# Mutating a minibinder against a Streptomyces AIG2-like protein

The target is a gamma-glutamylcyclotransferase AIG2-like domain-containing protein from Streptomyces.

Target sequence: MVPVEVHGIAVGCSAHIGRYGYVASAPYTAPGARTPLVISWLDDEQLAAVDATEYPNYRRVLLSGEQYPMLMPSGERLPAAYLYVGERGVLMSPDGTERPLPGGGDQSALLTRLLAGSPRLRELLGPDPRSWVTRAGTDPAVRREGTRIFQEEGWTLPQPDLLHRPHHGPGGAVGPQGHDALSTPE

Starting minibinder: MSDLEKQILEFKKKKDELKKLMNKGDAKELAKVIEQFLDVMDKMERQRDKSGSRSRRSPVIFPFFFLFVF

Computed backbone of the complex, before any changes:
Amino acid sequence: MVPVEVHGIAVGCSAHIGRYGYVASAPYTAPGARTPLVISWLDDEQLAAVDATEYPNYRRVLLSGEQYPMLMPSGERLPAAYLYVGERGVLMSPDGTERPLPGGGDQSALLTRLLAGSPRLRELLGPDPRSWVTRAGTDPAVRREGTRIFQEEGWTLPQPDLLHRPHHGPGGAVGPQGHDALSTPE
Amino acid sequence: MSDLEKQILEFKKKKDELKKLMNKGDAKELAKVIEQFLDVMDKMERQRDKSGSRSRRSPVIFPFFFLFVF
Repeated sequence: MVPVEVHGIAVGCSAHIGRYGYVASAPYTAPGARTPLVISWLDDEQLAAVDATEYPNYRRVLLSGEQYPMLMPSGERLPAAYLYVGERGVLMSPDGTERPLPGGGDQSALLTRLLAGSPRLRELLGPDPRSWVTRAGTDPAVRREGTRIFQEEGWTLPQPDLLHRPHHGPGGAVGPQGHDALSTPE
Repeated sequence: MSDLEKQILEFKKKKDELKKLMNKGDAKELAKVIEQFLDVMDKMERQRDKSGSRSRRSPVIFPFFFLFVF
């Protein structure tokens, strides 16, 4: 895995409740952002395996290095790379600040903020992160309902610029063809 | 079971363990599973095909501080 600085992309929270009640990270477009991430080089079978673990909540898209510069420590720029984009976009702050919630922070703190913002979520998931994990972790219907509440509270920020890119998925979703090997160093 | 199939199975298993631990608040156990997941990723990147050569590979972006995105 190699460090990379990605421009115009930031990391937020996926607008869905995942397995075990976990709210995973998701990318969003953020003009001026310079985000330290990592790159892995995977073959097609390994890519298919990763796709299967991300379906259906994420799709793999092809990110252009012209639109979103990807700077490696060597000074090399990648012409393109794959990125997993959340199908439901990212969460906005529930406190009305009109900013995406930053991803990758403490889960307990995140869940506390979300519960504080919605009486409906508290009715479904209880008063604290422990009750959230218990209820959402054991029941997929609770996870679906909580995810729906995110949308109905108006906290979902869609990512059309990322989702409309050429993409691949385990369900046979097909983006534009004709891409050469994506700057593989081999 | 092939070495590649074993690697894919281990990847899925460790990713699932990581997701399960993200809400538990046990920093010691989480750090251990993160280290194991990084080792799995390193093994996957070093994988060679049956002829001992590397297959064609594509670059994929992952969040470094957030190994649990996805």

All structures and binding effects described here are computed, not measured.

## 1. Q7F

Q7, in the binder's first helix, only grazes target Q46. What does an aromatic ring do here?

Result: The modelled interaction gets weaker. F7 finds no lasting partner, and binder E45 loses its hydrogen bond to the backbone of target W41. The ring seems to add bulk with nothing to rest against.

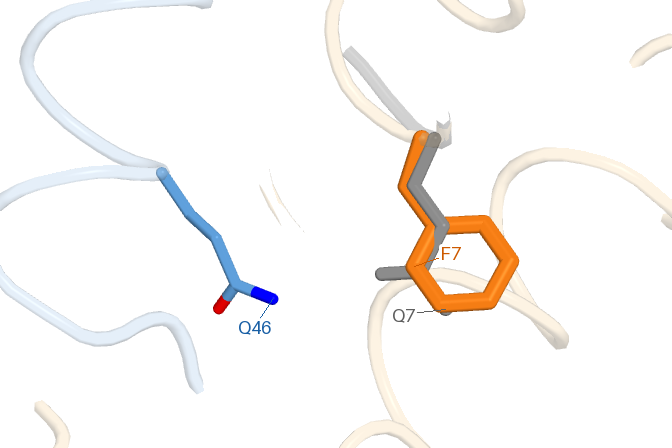
Q7F near target Q46, with the old side chain gray, the new one orange and target residues blue. The close-ups each come from a single predicted structure, whose polar contacts are dashed; the text counts only contacts that most of the models share.

## 2. K15S

K15, also in the first helix, lies against target T53, hydrogen-bonds to it and forms a salt bridge with target E54. How does a small hydroxyl side chain compare?

Result: Predicted binding weakens sharply, and the binder cannot be placed reliably. Serine probably lacks both the reach and the charge for these contacts.

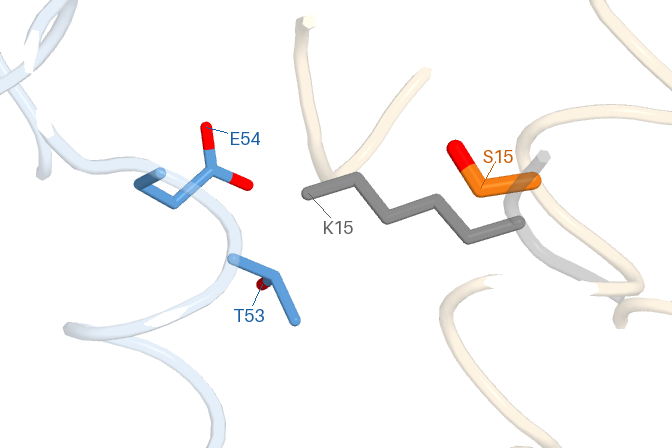
K15S with target T53 and E54.

## 3. N23E+R57E

Binder loop residue N23 hydrogen-bonds to the backbone of target Y20 and touches target V133. In another loop, binder R57 bonds to the backbone of target W41 and rests along target W41, L42 and D43. What happens when both become glutamate?

Result: The modelled interaction gets much weaker, with no dependable pose. Both positions lose side-chain hydrogen-bond donors, and E57 might repel target D43, but neither mutation is tested alone.

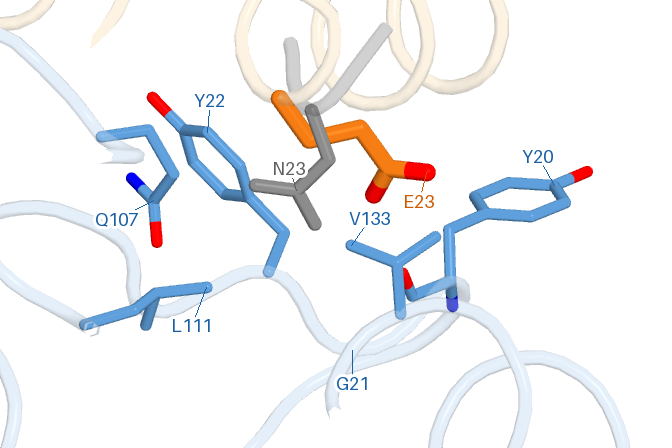
N23E with target Y20, G21, Y22 and V133.

## 4. K15D

Binder K15 engages target T53 and E54. What does reversing its charge do?

Result: This mutant is predicted to weaken binding greatly, and its placement is uncertain. Aspartate could repel target E54, but neutral serine also fares badly, so losing the long, positive side chain is the likelier shared cause.

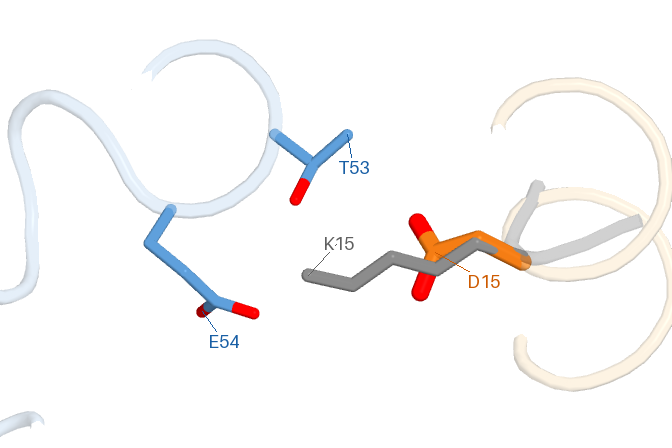
K15D with target T53 and E54.

## 5. M41N

M41, in the binder's second helix, sits against target M1. How does a shorter, polar residue fare?

Result: Modelled binding falls steeply, and no trustworthy pose emerges. One small contact hardly explains so much; methionine may also support the binder's own fold.

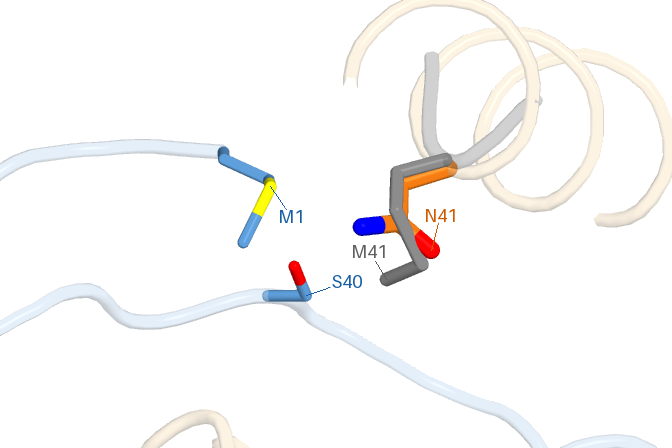
M41N with target M1 and S40.

## 6. M22F+R56M

M22, late in the binder's first helix, touches target Y22, while binder loop residue R56 brushes target L42, D43 and D44. What follows from a ring at one and a neutral chain at the other?

Result: The pair is predicted to weaken binding. Both keep their predecessors' contacts. Elsewhere, binder D42 gains a backbone bond to target M1 and binder R48 meets target Q46, but binder K12 and K15 stop nestling against target T53, and binder D16 loses its bond to target Y20. The first helix may have shifted, through either mutation.

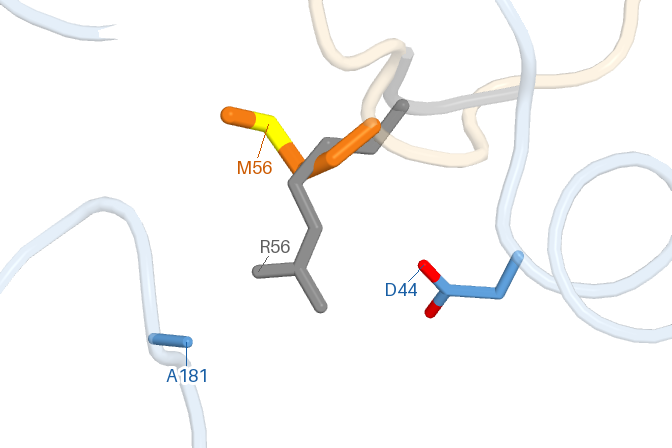
R56M with target D44 and A181.

## 7. E45H

Binder E45, in the second helix, hydrogen-bonds to target S40 and the backbones of target M1 and W41. What changes with histidine?

Result: The modelled interaction becomes far weaker. H45 only skims target W41 and Q46, and the hydrogen bonds disappear. A rigid ring apparently cannot reproduce the bonding of a flexible carboxylate side chain.

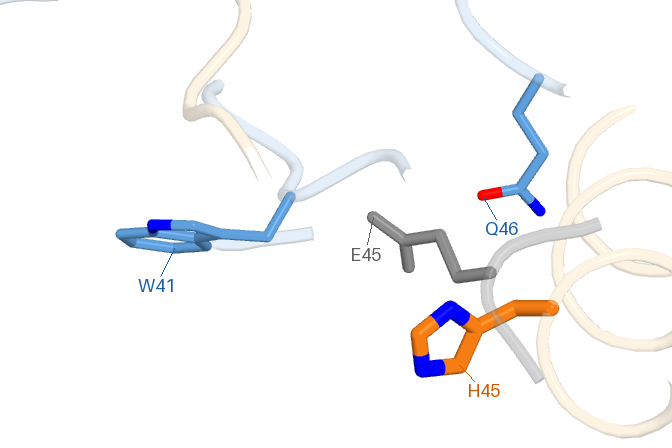
E45H with target W41 and Q46, the old binder laid onto the new pose.

## 8. F11N

F11, in the binder's first helix, covers target V50 and T53. What does a small amide do in its place?

Result: A large loss of binding is predicted, and the pose becomes unreliable. The valine and threonine's methyl group offer a nonpolar patch that asparagine probably covers poorly.

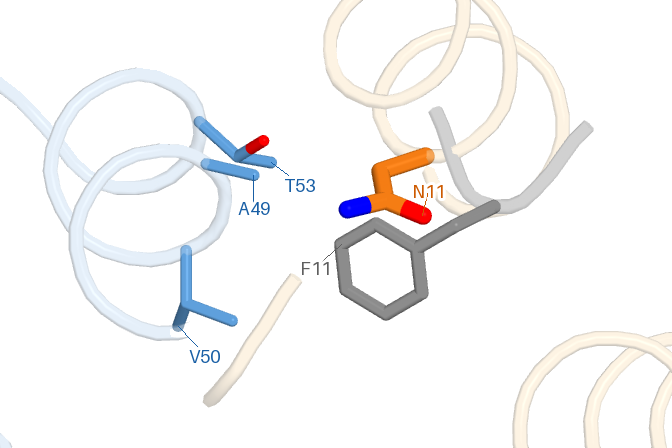
F11N with target A49, V50 and T53.

## 9. M22I+M44E

Binder M22 touches target Y22. In the binder's second helix, M44 lies against target Q46 and forms a hydrogen bond to it involving backbone. How do a branched residue and an acid compare?

Result: Predicted binding is much weaker, with no clear placement. Glutamate may be unwelcome near the target's acidic D43 to E45 stretch, though isoleucine could equally be responsible.

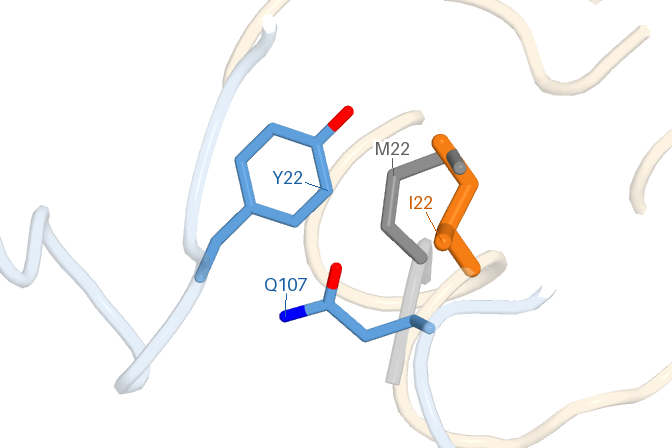
M22I with target Y22 and Q107.

## 10. D16E+R48A

D16, in the binder's first helix, forms a salt bridge with target R19 and both touches and hydrogen-bonds to target Y20. R48, in its second helix, has no persistent target contact. What comes of lengthening one and shortening the other?

Result: The modelled interaction gets stronger, and this mutant becomes the parent. E16 keeps the salt bridge and hydrogen bond, while A48 settles against target L42 and D43. Binder K19 loses touch with target Y22. Alanine may allow a closer approach, but the gain cannot be assigned to either mutation alone.

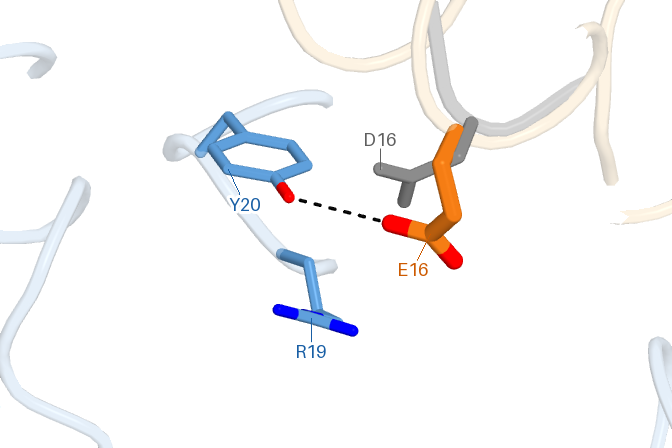
D16E with target R19 and Y20.

## 11. K19R

K19, in the binder's first helix, leans on target Y20. What difference does arginine make?

Result: Predicted binding is essentially unchanged, so the parent stays. The arginine keeps that contact and bonds to the backbone of target T53, but also approaches the positive target R19. Bonding and repulsion may cancel.

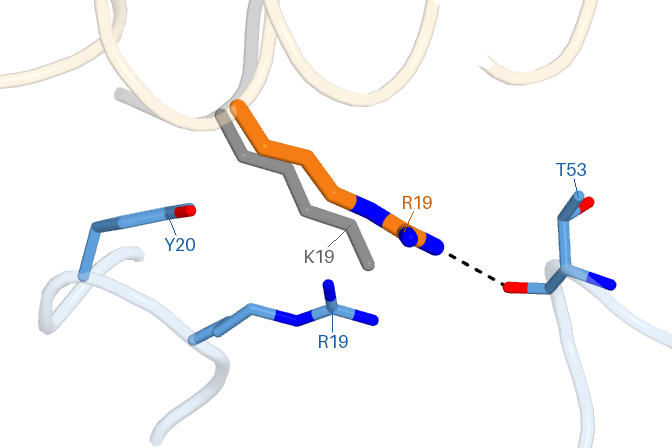
K19R with target R19, Y20 and T53.

## 12. P63K+F66I

In the binder's tail, P63 lightly contacts target V11, S25, L37 and V38, and F66 touches target G104. How do lysine and isoleucine fare?

Result: Together they are predicted to weaken binding. K63 reaches target Y58 and I66 meets target L37, but binder F62, V69 and F70 lose contacts with target Y84, Y22 and E54, respectively. The tail seems to rearrange, and either mutation could be the cause.

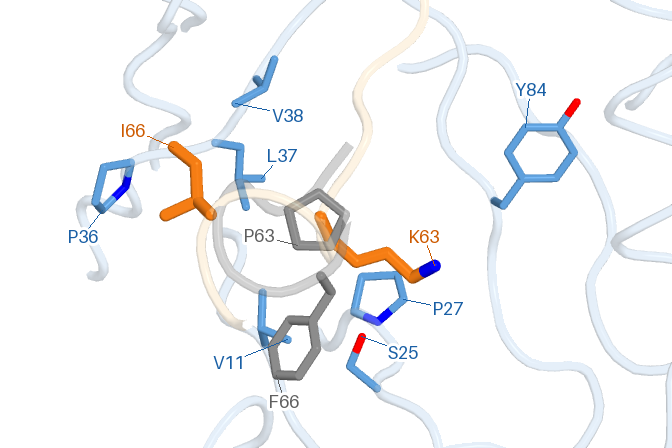
P63K+F66I with target V11, S25, L37, V38 and Y84.

## 13. L4N

L4, early in the binder's first helix, rests against target E45 and Q46. What does asparagine do here?

Result: It is predicted to strengthen binding and joins D16E+R48A in the parent. N4 hydrogen-bonds to target D43, E45 and Q46, and binder I8 gains contact with the latter two. An amide likely suits this polar patch better than leucine, enough to outweigh losses such as the bond from binder E45 to target S40.

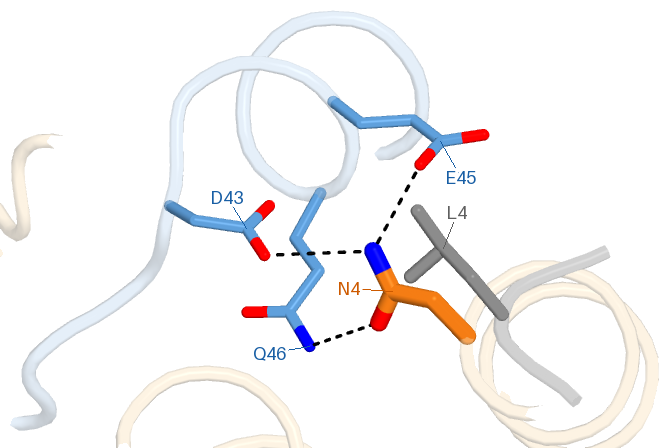
L4N with target D43, E45 and Q46.

## 14. K19R+L67N

Binder K19 touches target Y20, while L67, in the binder's tail, has no regular partner. What do arginine and asparagine do in this parent?

Result: The modelled interaction stays about level, and neither mutation is kept. Arginine again bonds to the backbone of target T53 while nearing target R19, probably the same trade as before. N67 merely brushes target S25 and G104.

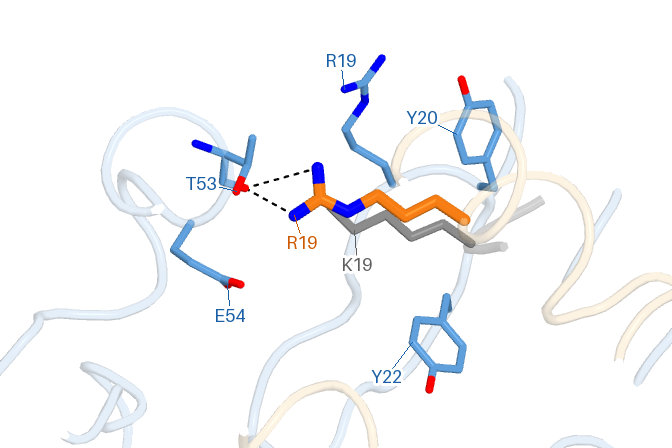
K19R with target R19, Y20 and T53.

## 15. E45F+F65S

Binder E45 bonds to the backbones of target M1 and W41, and binder F65, in the tail, grazes target G104. What happens with phenylalanine and serine?

Result: Modelled binding gets much weaker. F45 lies against target M1 and S40 without hydrogen bonds, S65 skims target V38, and binder A48 loses target D43. As with histidine, the missing carboxylate is a likely cause, although F65S may contribute.

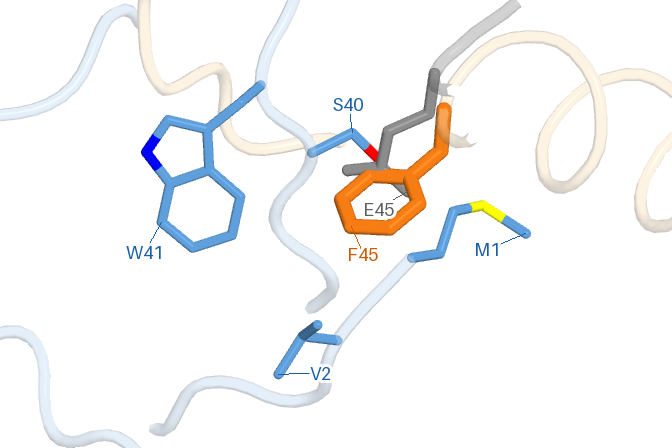
E45F with target M1, S40 and W41.

## What this target wants

The best design carries L4N+D16E+R48A and is predicted to bind far more strongly than the start.

Final minibinder: MSDNEKQILEFKKKKEELKKLMNKGDAKELAKVIEQFLDVMDKMERQADKSGSRSRRSPVIFPFFFLFVF

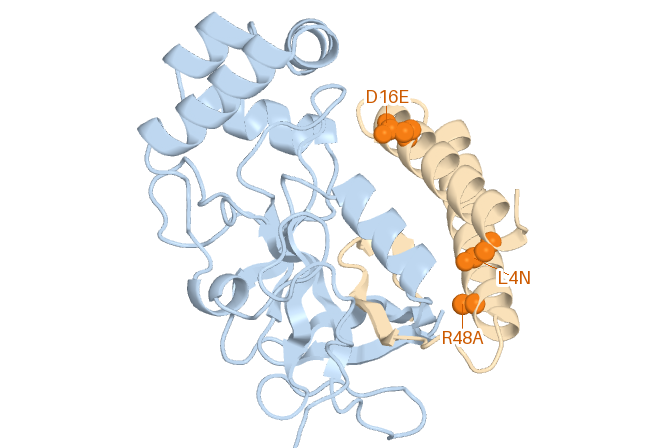
The final complex, with the target pale blue, the binder pale orange and mutated side chains as orange spheres.

In the first helix, the predictions favor an amide at binder position 4 for target D43, E45 and Q46, a large hydrophobe at 11 over target V50, and a long positive side chain at 15 for target T53 and E54. An acid at binder 16 pairs with target R19, while lysine and arginine serve similarly at binder 19.

In the second helix, they favor methionine at binder 41 and glutamate at 45, which bonds to the target backbone. Alanine at binder 48 is supported only together with D16E.

Binder S58 to F62 form a strand that pairs with the backbones of target V38, S40, L42 and Y82, with hydrophobic side chains covering target L37, L42 and L83. It looks central, though no mutant tests it.

The predictions argue against rings at binder 7 or 45, short polar residues at 11, 15 or 41, and new acids at 23 and 57 together. Above all, they favor matching each patch: an amide for leucine helps against the target's polar residues, while an amide for phenylalanine costs heavily over its nonpolar ones.